# Side-chain swaps in a minibinder for a nucleotidyltransferase family protein

Target, a nucleotidyltransferase family protein from a Lentisphaerota bacterium: MKDKQQILSLFESNGGLLRRLGVMRIGLFGSVARGDATRDSDVDVLVEFTRAGHTFDNFNRLCDFLEANIGMNYDLITPQSLKPRVRQKVANEVQYAAFAG

Starting binder: DKKDEKDDDKKDKRKDDKKERRFFRRRLRKRLKEVMEEVRKIFEEEEEEDDDETEEDLEQWIEILDEFLLDFFEKFRDETKVRKKDEKDKQ

Folding the sequences together gives this model.
């Protein structure tokens, strides 16, 4: 079952792994965060890496984690990949997992 | 004096296009990951044969490749999505 609280709890339970991958903050936005997701909706994930952790290798390792735990219908997004207006809209909507950041 | 055309029959095409782009990006990422892994294997073979200076150069090239691939991947999606601002944010 893939709802907002289950996915946030997944991130919180794996904080040590996520920090070793360079994750500073990770959260949900889009239809899952708003509560209007359907079975066909993608899970939109926003990740902020530390400067040293912002690598393609770490991005891919995080994608592997998501595929293993929440399936194939996700989109992993960094703030660097968003134009400012889109980034502002996402920031107003995002709900972050609560782990030491 | 030309009339407006009805293009309601394009709604399914738009949904298919978005789905196709998400699948394409996922496949592209996985292929780039495979390329990176192959490059690392090649460099590991060279390090077995070589001295310290070659090892340092190969690590530098791996870091350059990593930065390039991530930058390309992040910018590719942003451009294809945002340039289609057809309704501004009216939902």
């Amino acid at each position: 079952m893939k709802d907002k609280q289950q996915i946030l709890s997944l991130f919180e339970s794996n904080g040590g792994l996520l920090r070793r991958l360079g994750v500073m903050r990770i959260g949900l936005f889009g239809s899952v965060a708003r509560g209007d997701a359907t079975r066909d909706s993608d899970v939109d994930v926003l990740v902020e890496f530390t400067r040293a952790g912002h690598t393609f290798d770490n991005f891919n390792r995080l994608c592997d984690f998501l595929e293993a735990n929440i399936g194939m219908n996700y989109d992993l997004i960094t703030p660097q990949s968003l134009k400012p207006r889109v980034r502002q809209k996402v920031a107003n909507e995002v709900q972050y997992a609560a782990f030491a950041g | 004096d030309k009339k407006d055309e009805k293009d309601d029959d394009k709604k399914d095409k738009r949904k298919d296009d978005k789905k196709e782009r998400r699948f394409f990006r996922r496949r592209l990422r996985k292929r780039l990951k495979e390329v990176m892994e192959e490059v690392r294997k090649i460099f590991e073979e060279e390090e077995e044969e070589d001295d310290d200076e070659t090892e340092e150069d190969l690590e530098q090239w791996i870091e350059i490749l990593d930065e390039f691939l991530l930058d390309f991947f992040e910018k590719f999606r942003d451009e294809t999505k945002v340039r289609k601002k057809d309704e501004k944010d009216k939902q």

All structures and outcomes here are computed predictions, not measurements.

## The surface around target Phe56 and Phe59

Problem: How does the binder mutant Leu70→Met + Asp78→Ala fare against the target compared with its parent, the starting design?

Solution: It is predicted to fare better and becomes the parent. On binder helix 2, Met70 nestles against target His54, Thr55, Phe56 and Phe59, as leucine does. Ala78 only grazes target Ser81 and Lys83, whereas aspartate rests on that serine. Binder Arg22 also gains contact with target Asp75. Flexible methionine may fit the aromatic patch better, but neither swap is tested alone.

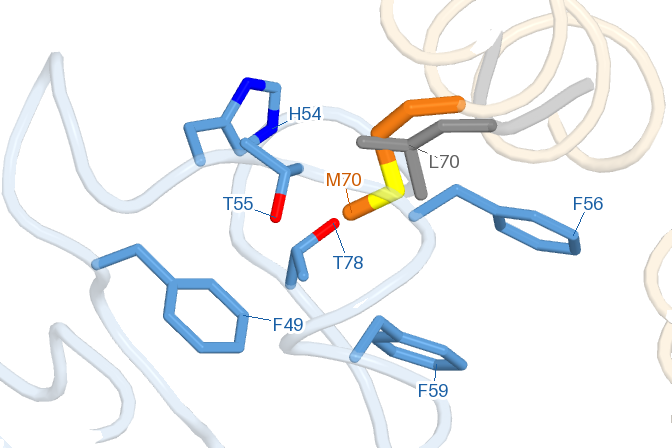
Leu70→Met beside target His54, Thr55, Phe56 and Phe59, with the old side chain gray, the new one orange and target residues blue. Dashes in these pictures mark polar contacts in a single prediction; the discussion ignores those that don't recur across predictions.

Problem: Is Arg29→Met a gain-of-affinity swap?

Solution: No, predicted affinity falls. On binder helix 1, Arg29 lies along target Phe56, Phe59, Asn60 and Cys63, hydrogen-bonds to Asn60 and forms a salt bridge with target Glu67. Methionine keeps most of the packing, so the missing polar bonds probably matter.

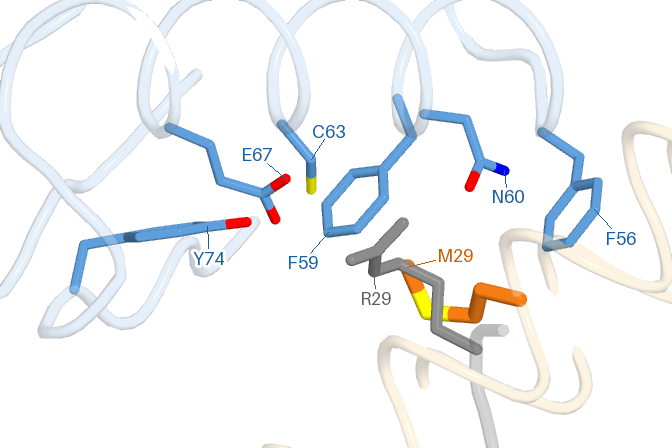
Arg29→Met with target Phe56, Phe59, Asn60, Cys63 and Glu67.

Problem: Is Asp66→Arg + Val82→Asp worth making in the binder?

Solution: Probably not; binding is predicted to fall sharply. No reliable complex emerges. In the parent, Asp66 on helix 2 hydrogen-bonds to the backbone of target Phe56 and Asp57, while the loop residue Val82 has no steady contact. Aspartate suits the exposed amides at the start of a target helix, so its loss is the likelier cause.

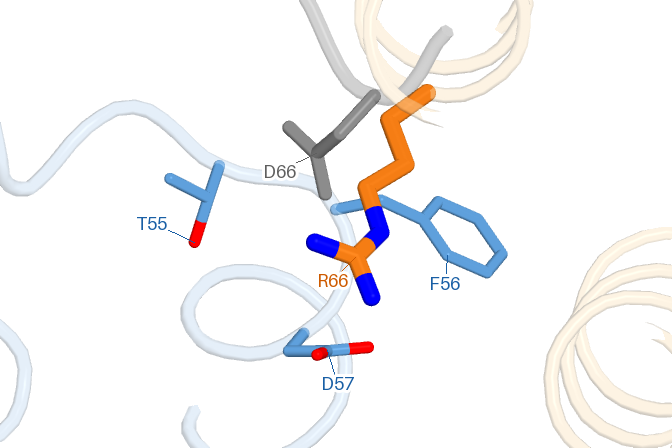
Asp66→Arg with target Thr55, Phe56 and Asp57.

Problem: What is the binding outcome of Leu69→Arg?

Solution: A large predicted reduction. Leu69, on binder helix 2, leans on target Phe56, and the mutant cannot be placed with confidence. A charged group is probably a poor cover for that nonpolar ring.

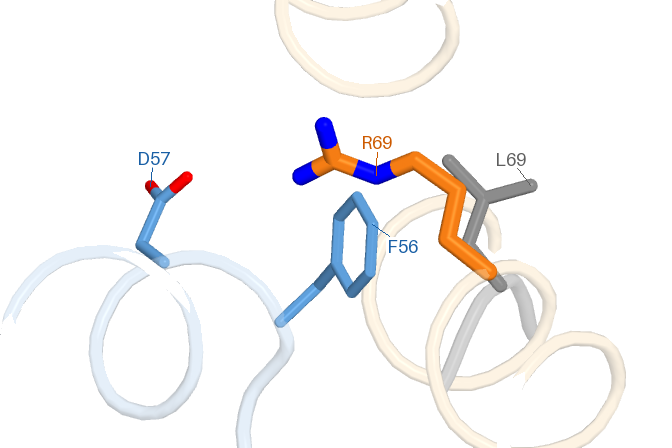
Leu69→Arg with target Phe56 and Asp57.

## The aromatic patch and its polar flanks

Problem: How does Glu74→Arg fare compared with the parent?

Solution: It is predicted to fare far worse. Glu74, on binder helix 2, hydrogen-bonds to target His54 and Thr78 and touches Gln80 and Ser81. Arginine reverses the charge and cannot accept hydrogen bonds as glutamate does, which may explain why no convincing complex forms.

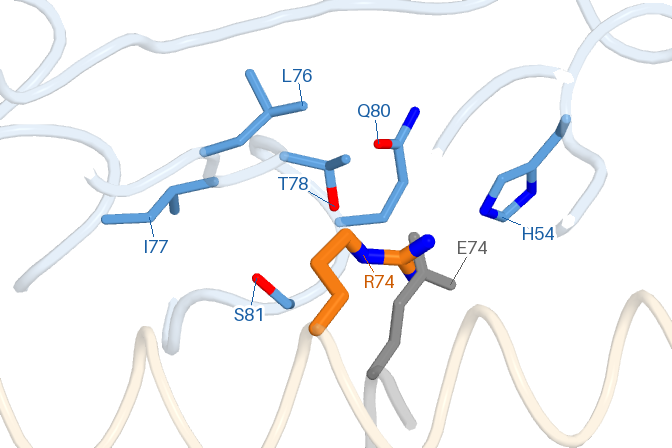
Glu74→Arg with target His54, Thr78, Gln80 and Ser81.

Problem: Does Arg22→Ser + Met70→Ile raise affinity?

Solution: No, modelled affinity drops steeply. Binder position 22, on helix 1, trades a salt bridge with target Asp42 for a hydrogen bond to the backbone of target Met72. Ile70 keeps methionine's neighbours. The binder shifts, its Arg26 loses two hydrogen bonds, and its Lys33 loses a salt bridge to target Asp64. Either the lost charge or isoleucine's branching could be responsible.

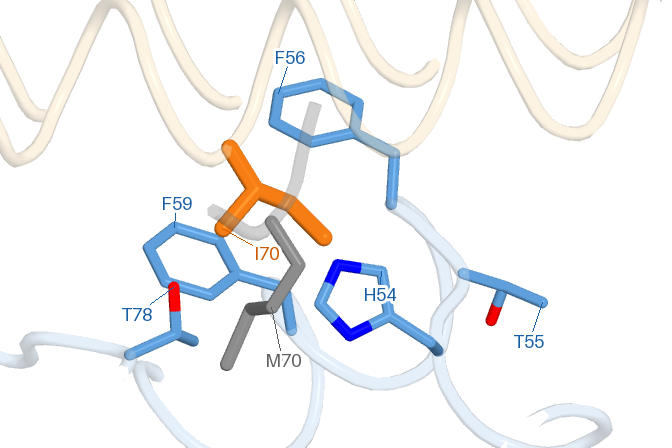
Met70→Ile with target His54, Phe56 and Phe59, the old binder laid onto the new pose.

Problem: Is Arg22→Tyr + Arg29→Tyr worth making?

Solution: Probably not; much weaker binding is expected. The mutant finds no dependable placement. Tyrosines cannot replace the arginines' salt bridges to target Asp42 and Glu67, a plausible cause, though each swap's share is unknown.

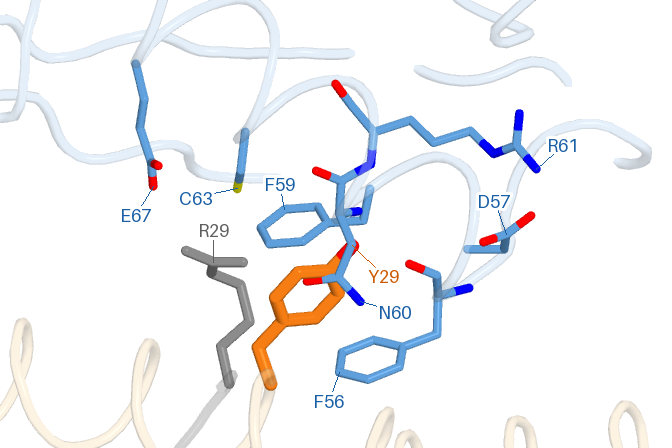
Arg29→Tyr with target Phe56, Phe59, Asn60 and Glu67, the mutant laid onto the parent's pose.

Problem: What does Arg26→Glu do to binding?

Solution: It greatly reduces predicted binding. Arg26, on binder helix 1, donates hydrogen bonds to the backbone of target Met72 and Tyr74. Glutamate cannot, and it ends up near target Glu67, which probably repels it. The binder moves and forms other salt bridges, but the one between its Arg22 and target Asp42 breaks.

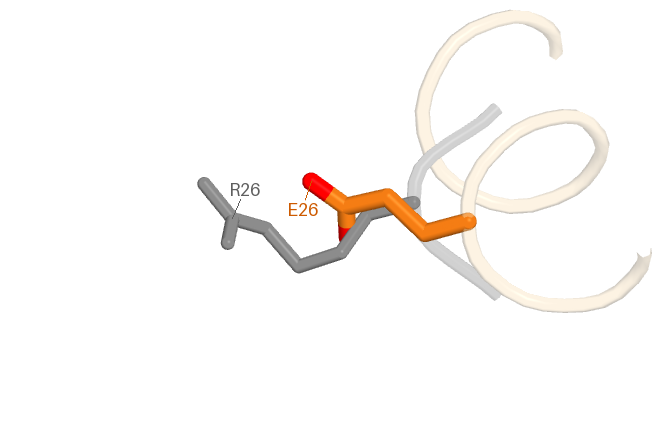
Arg26→Glu, with the old binder laid onto the new pose and no target residue near enough to draw.

Problem: How does Arg22→Lys + Glu74→Arg compare with the parent?

Solution: It is computed to fare far worse. No trustworthy structure shows whether lysine still pairs with target Asp42. Glu74→Arg, which removes the partner of target His54 and Thr78, is very damaging alone, so this mutant says little about lysine.

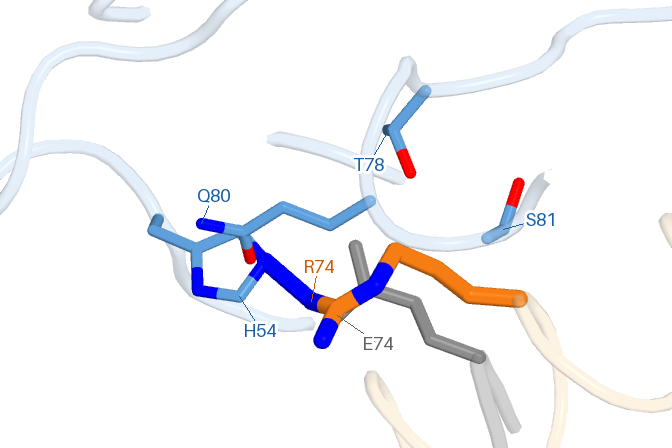
Glu74→Arg beside target His54, Thr78, Gln80 and Ser81.

Problem: Is Met70→Trp a gain-of-affinity swap?

Solution: No, it lowers predicted affinity. Tryptophan keeps methionine's contacts, reaches target Thr78 and hydrogen-bonds to target His54. However, binder Arg22 slips off target Asp75, and binder Glu74 off target Gln80. The bulky ring may gain local contacts at the expense of the wider fit.

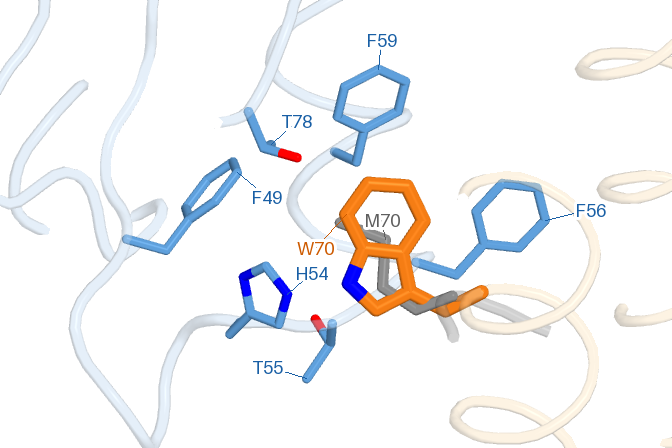
Met70→Trp with target His54, Phe56, Phe59 and Thr78.

Problem: Would Arg29→Phe be worthwhile?

Solution: Probably not; a large fall in binding is predicted. The binder shifts, and the ring meets only target Phe56 and Asp57, without arginine's bonds to target Asn60 and Glu67. Binder Arg26 also lets go of target Met72. Aromatic neighbours apparently do not make this a good site for a ring.

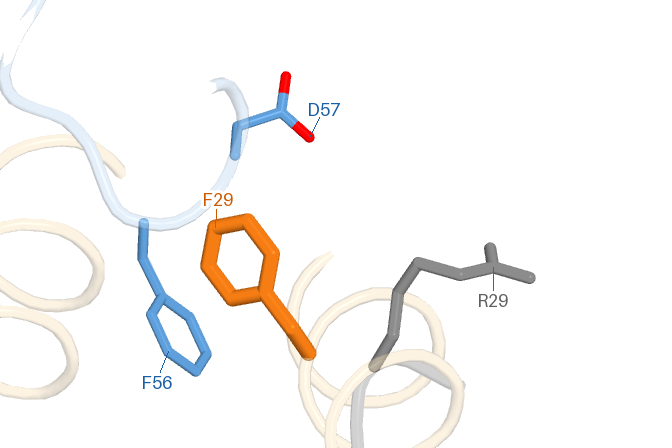
Arg29→Phe with target Phe56 and Asp57, the old binder laid onto the new pose.

## The rim of the interface

Problem: What is the binding outcome of Glu67→Gln in the binder?

Solution: A predicted improvement, and this mutant becomes the parent. Binder Glu67, on helix 2, has no steady contact. Glutamine just brushes target His54, and binder Ala78 settles against target Ser81. These small changes explain little, though shedding a negative charge near an acidic surface may help.

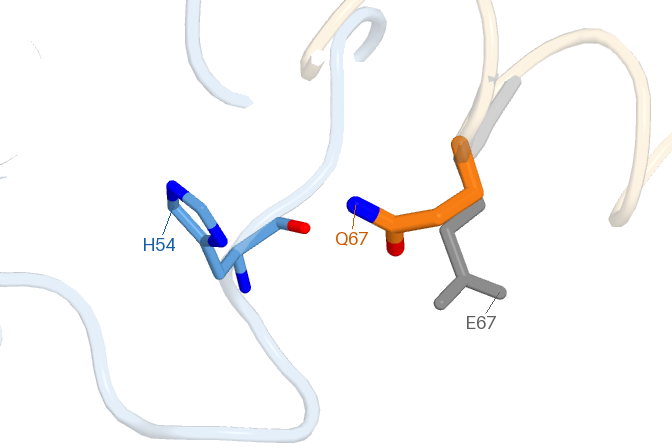
Binder Glu67→Gln with target His54.

Problem: How does Lys18→Arg fare compared with the parent?

Solution: About equally in the prediction, so the parent stays. Neither side chain at this helix 1 position holds a contact with the target, and the charge is unchanged.

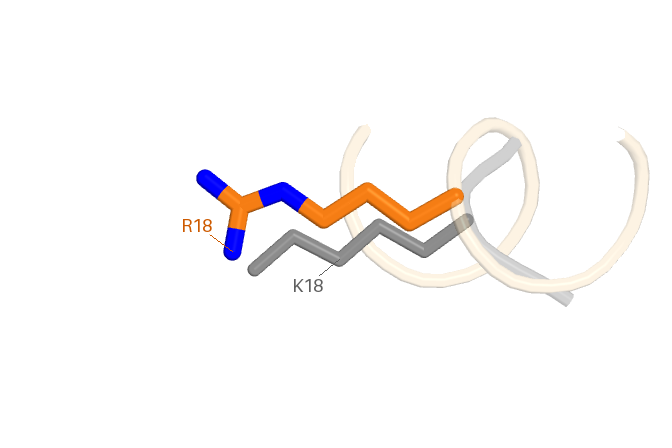
Lys18→Arg, with no target residue near enough to draw.

Problem: Does Arg77→Val raise affinity?

Solution: No, predicted affinity is about the same, and the swap is not kept. Arg77, on binder helix 2, forms a salt bridge with target Asp75 and touches Ile77 and Ser81. Valine reaches only the serine, but binder Lys81 takes over the other two partners, which probably offsets the loss.

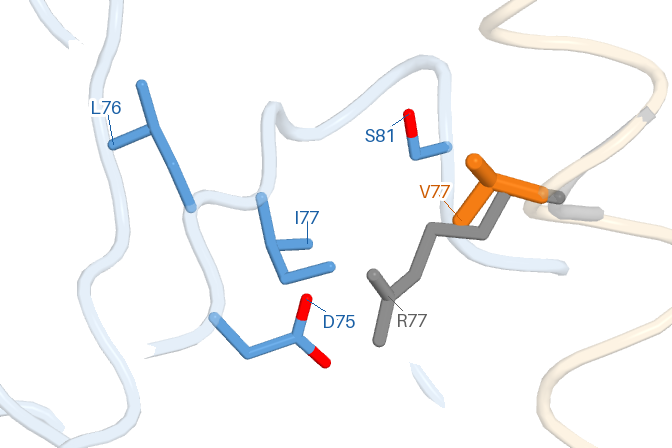
Arg77→Val with target Asp75, Ile77 and Ser81.

## Where both binder helices meet target Phe56

Problem: Is Asp66→Leu + Leu69→Val worth making?

Solution: Probably not; binding is expected to fall steeply. The mutant has no credible bound structure. Leucine cannot make aspartate's hydrogen bonds to the target backbone, and valine may be too short to cover target Phe56. The two effects cannot be separated here.

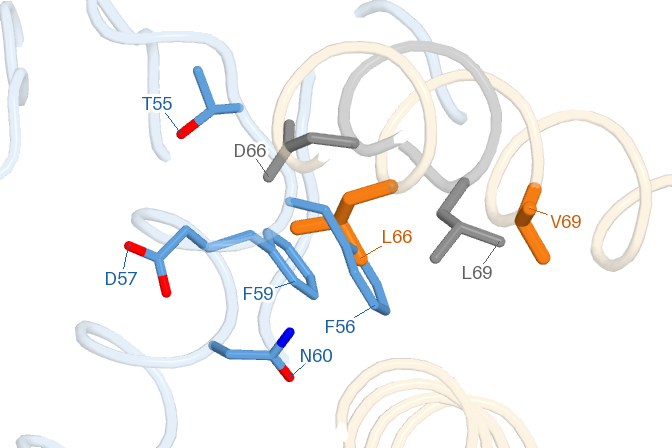
Asp66→Leu + Leu69→Val with target Thr55, Phe56 and Asp57, the mutant laid onto the parent's pose.

Problem: What is the binding outcome of Arg22→Met + Arg29→Phe?

Solution: A large predicted reduction. Binder Met22 only skims target Asp42 and Tyr74. Binder Phe29 keeps arginine's packing partners this time, yet both arginines' salt bridges and hydrogen bonds are gone. New salt bridges to target Asp40 and Asp75 apparently do not compensate.

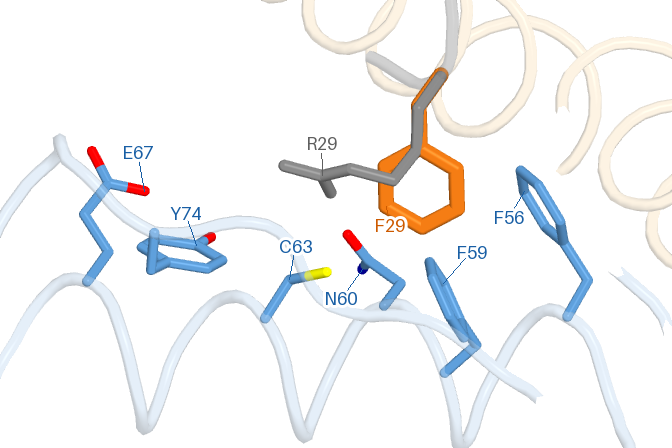
Arg29→Phe with target Phe56, Phe59, Asn60, Cys63 and Glu67.

Problem: How does Lys19→Arg + Leu69→Phe compare with the parent?

Solution: It is predicted to fare about equally, and the parent stays. Binder position 19, on helix 1, hardly reaches target Asp40 either way. Phe69 rests on target Phe56 as leucine does, suggesting room for another large nonpolar side chain.

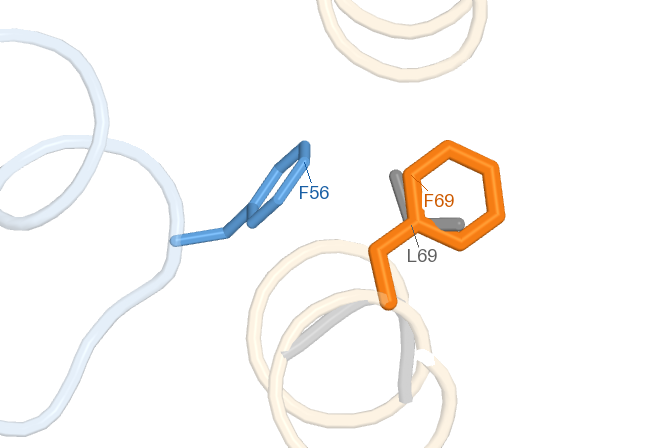
Leu69→Phe with target Phe56.

## The interface as a whole

The best design carries Glu67→Gln + Leu70→Met + Asp78→Ala. Its interface is modelled with confidence, and it is predicted to bind better than the start.

Final binder: DKKDEKDDDKKDKRKDDKKERRFFRRRLRKRLKEVMEEVRKIFEEEEEEDDDETEEDLEQWIEILDQFLMDFFEKFRAETKVRKKDEKDKQ

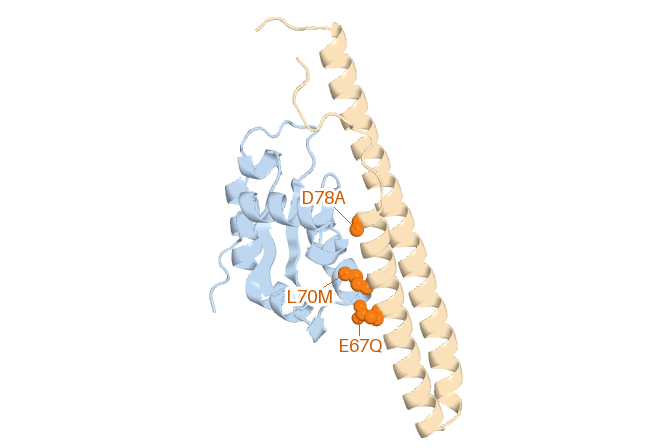
The final complex, with the target pale blue, the binder pale orange and side chains that differ from the start as orange spheres.

The predictions favor nonpolar cover for target Phe56 and Phe59, supplied here by binder Leu32, Leu69, Met70 and Phe73. Binder position 69 accepts leucine or phenylalanine but not arginine, and position 70 prefers methionine to tryptophan.

On binder helix 1, they favor arginines: Arg29 for target Asn60 and Glu67, Arg26 for the target backbone at Met72 and Tyr74, and probably Arg22 for target Asp42. On helix 2, they favor hydrogen-bond acceptors: Glu74 for target His54 and Thr78, and probably Asp66 for the target backbone. Binder positions 22 and 66 are less certain because neither is swapped alone.

At the binder's rim, the predictions favor neutral Gln67 and, alongside Met70, Ala78, while positions 18 and 77 tolerate the swaps tried. They argue against reversing the charge at binder positions 26 or 74, or trading Arg29's polar bonds for packing alone.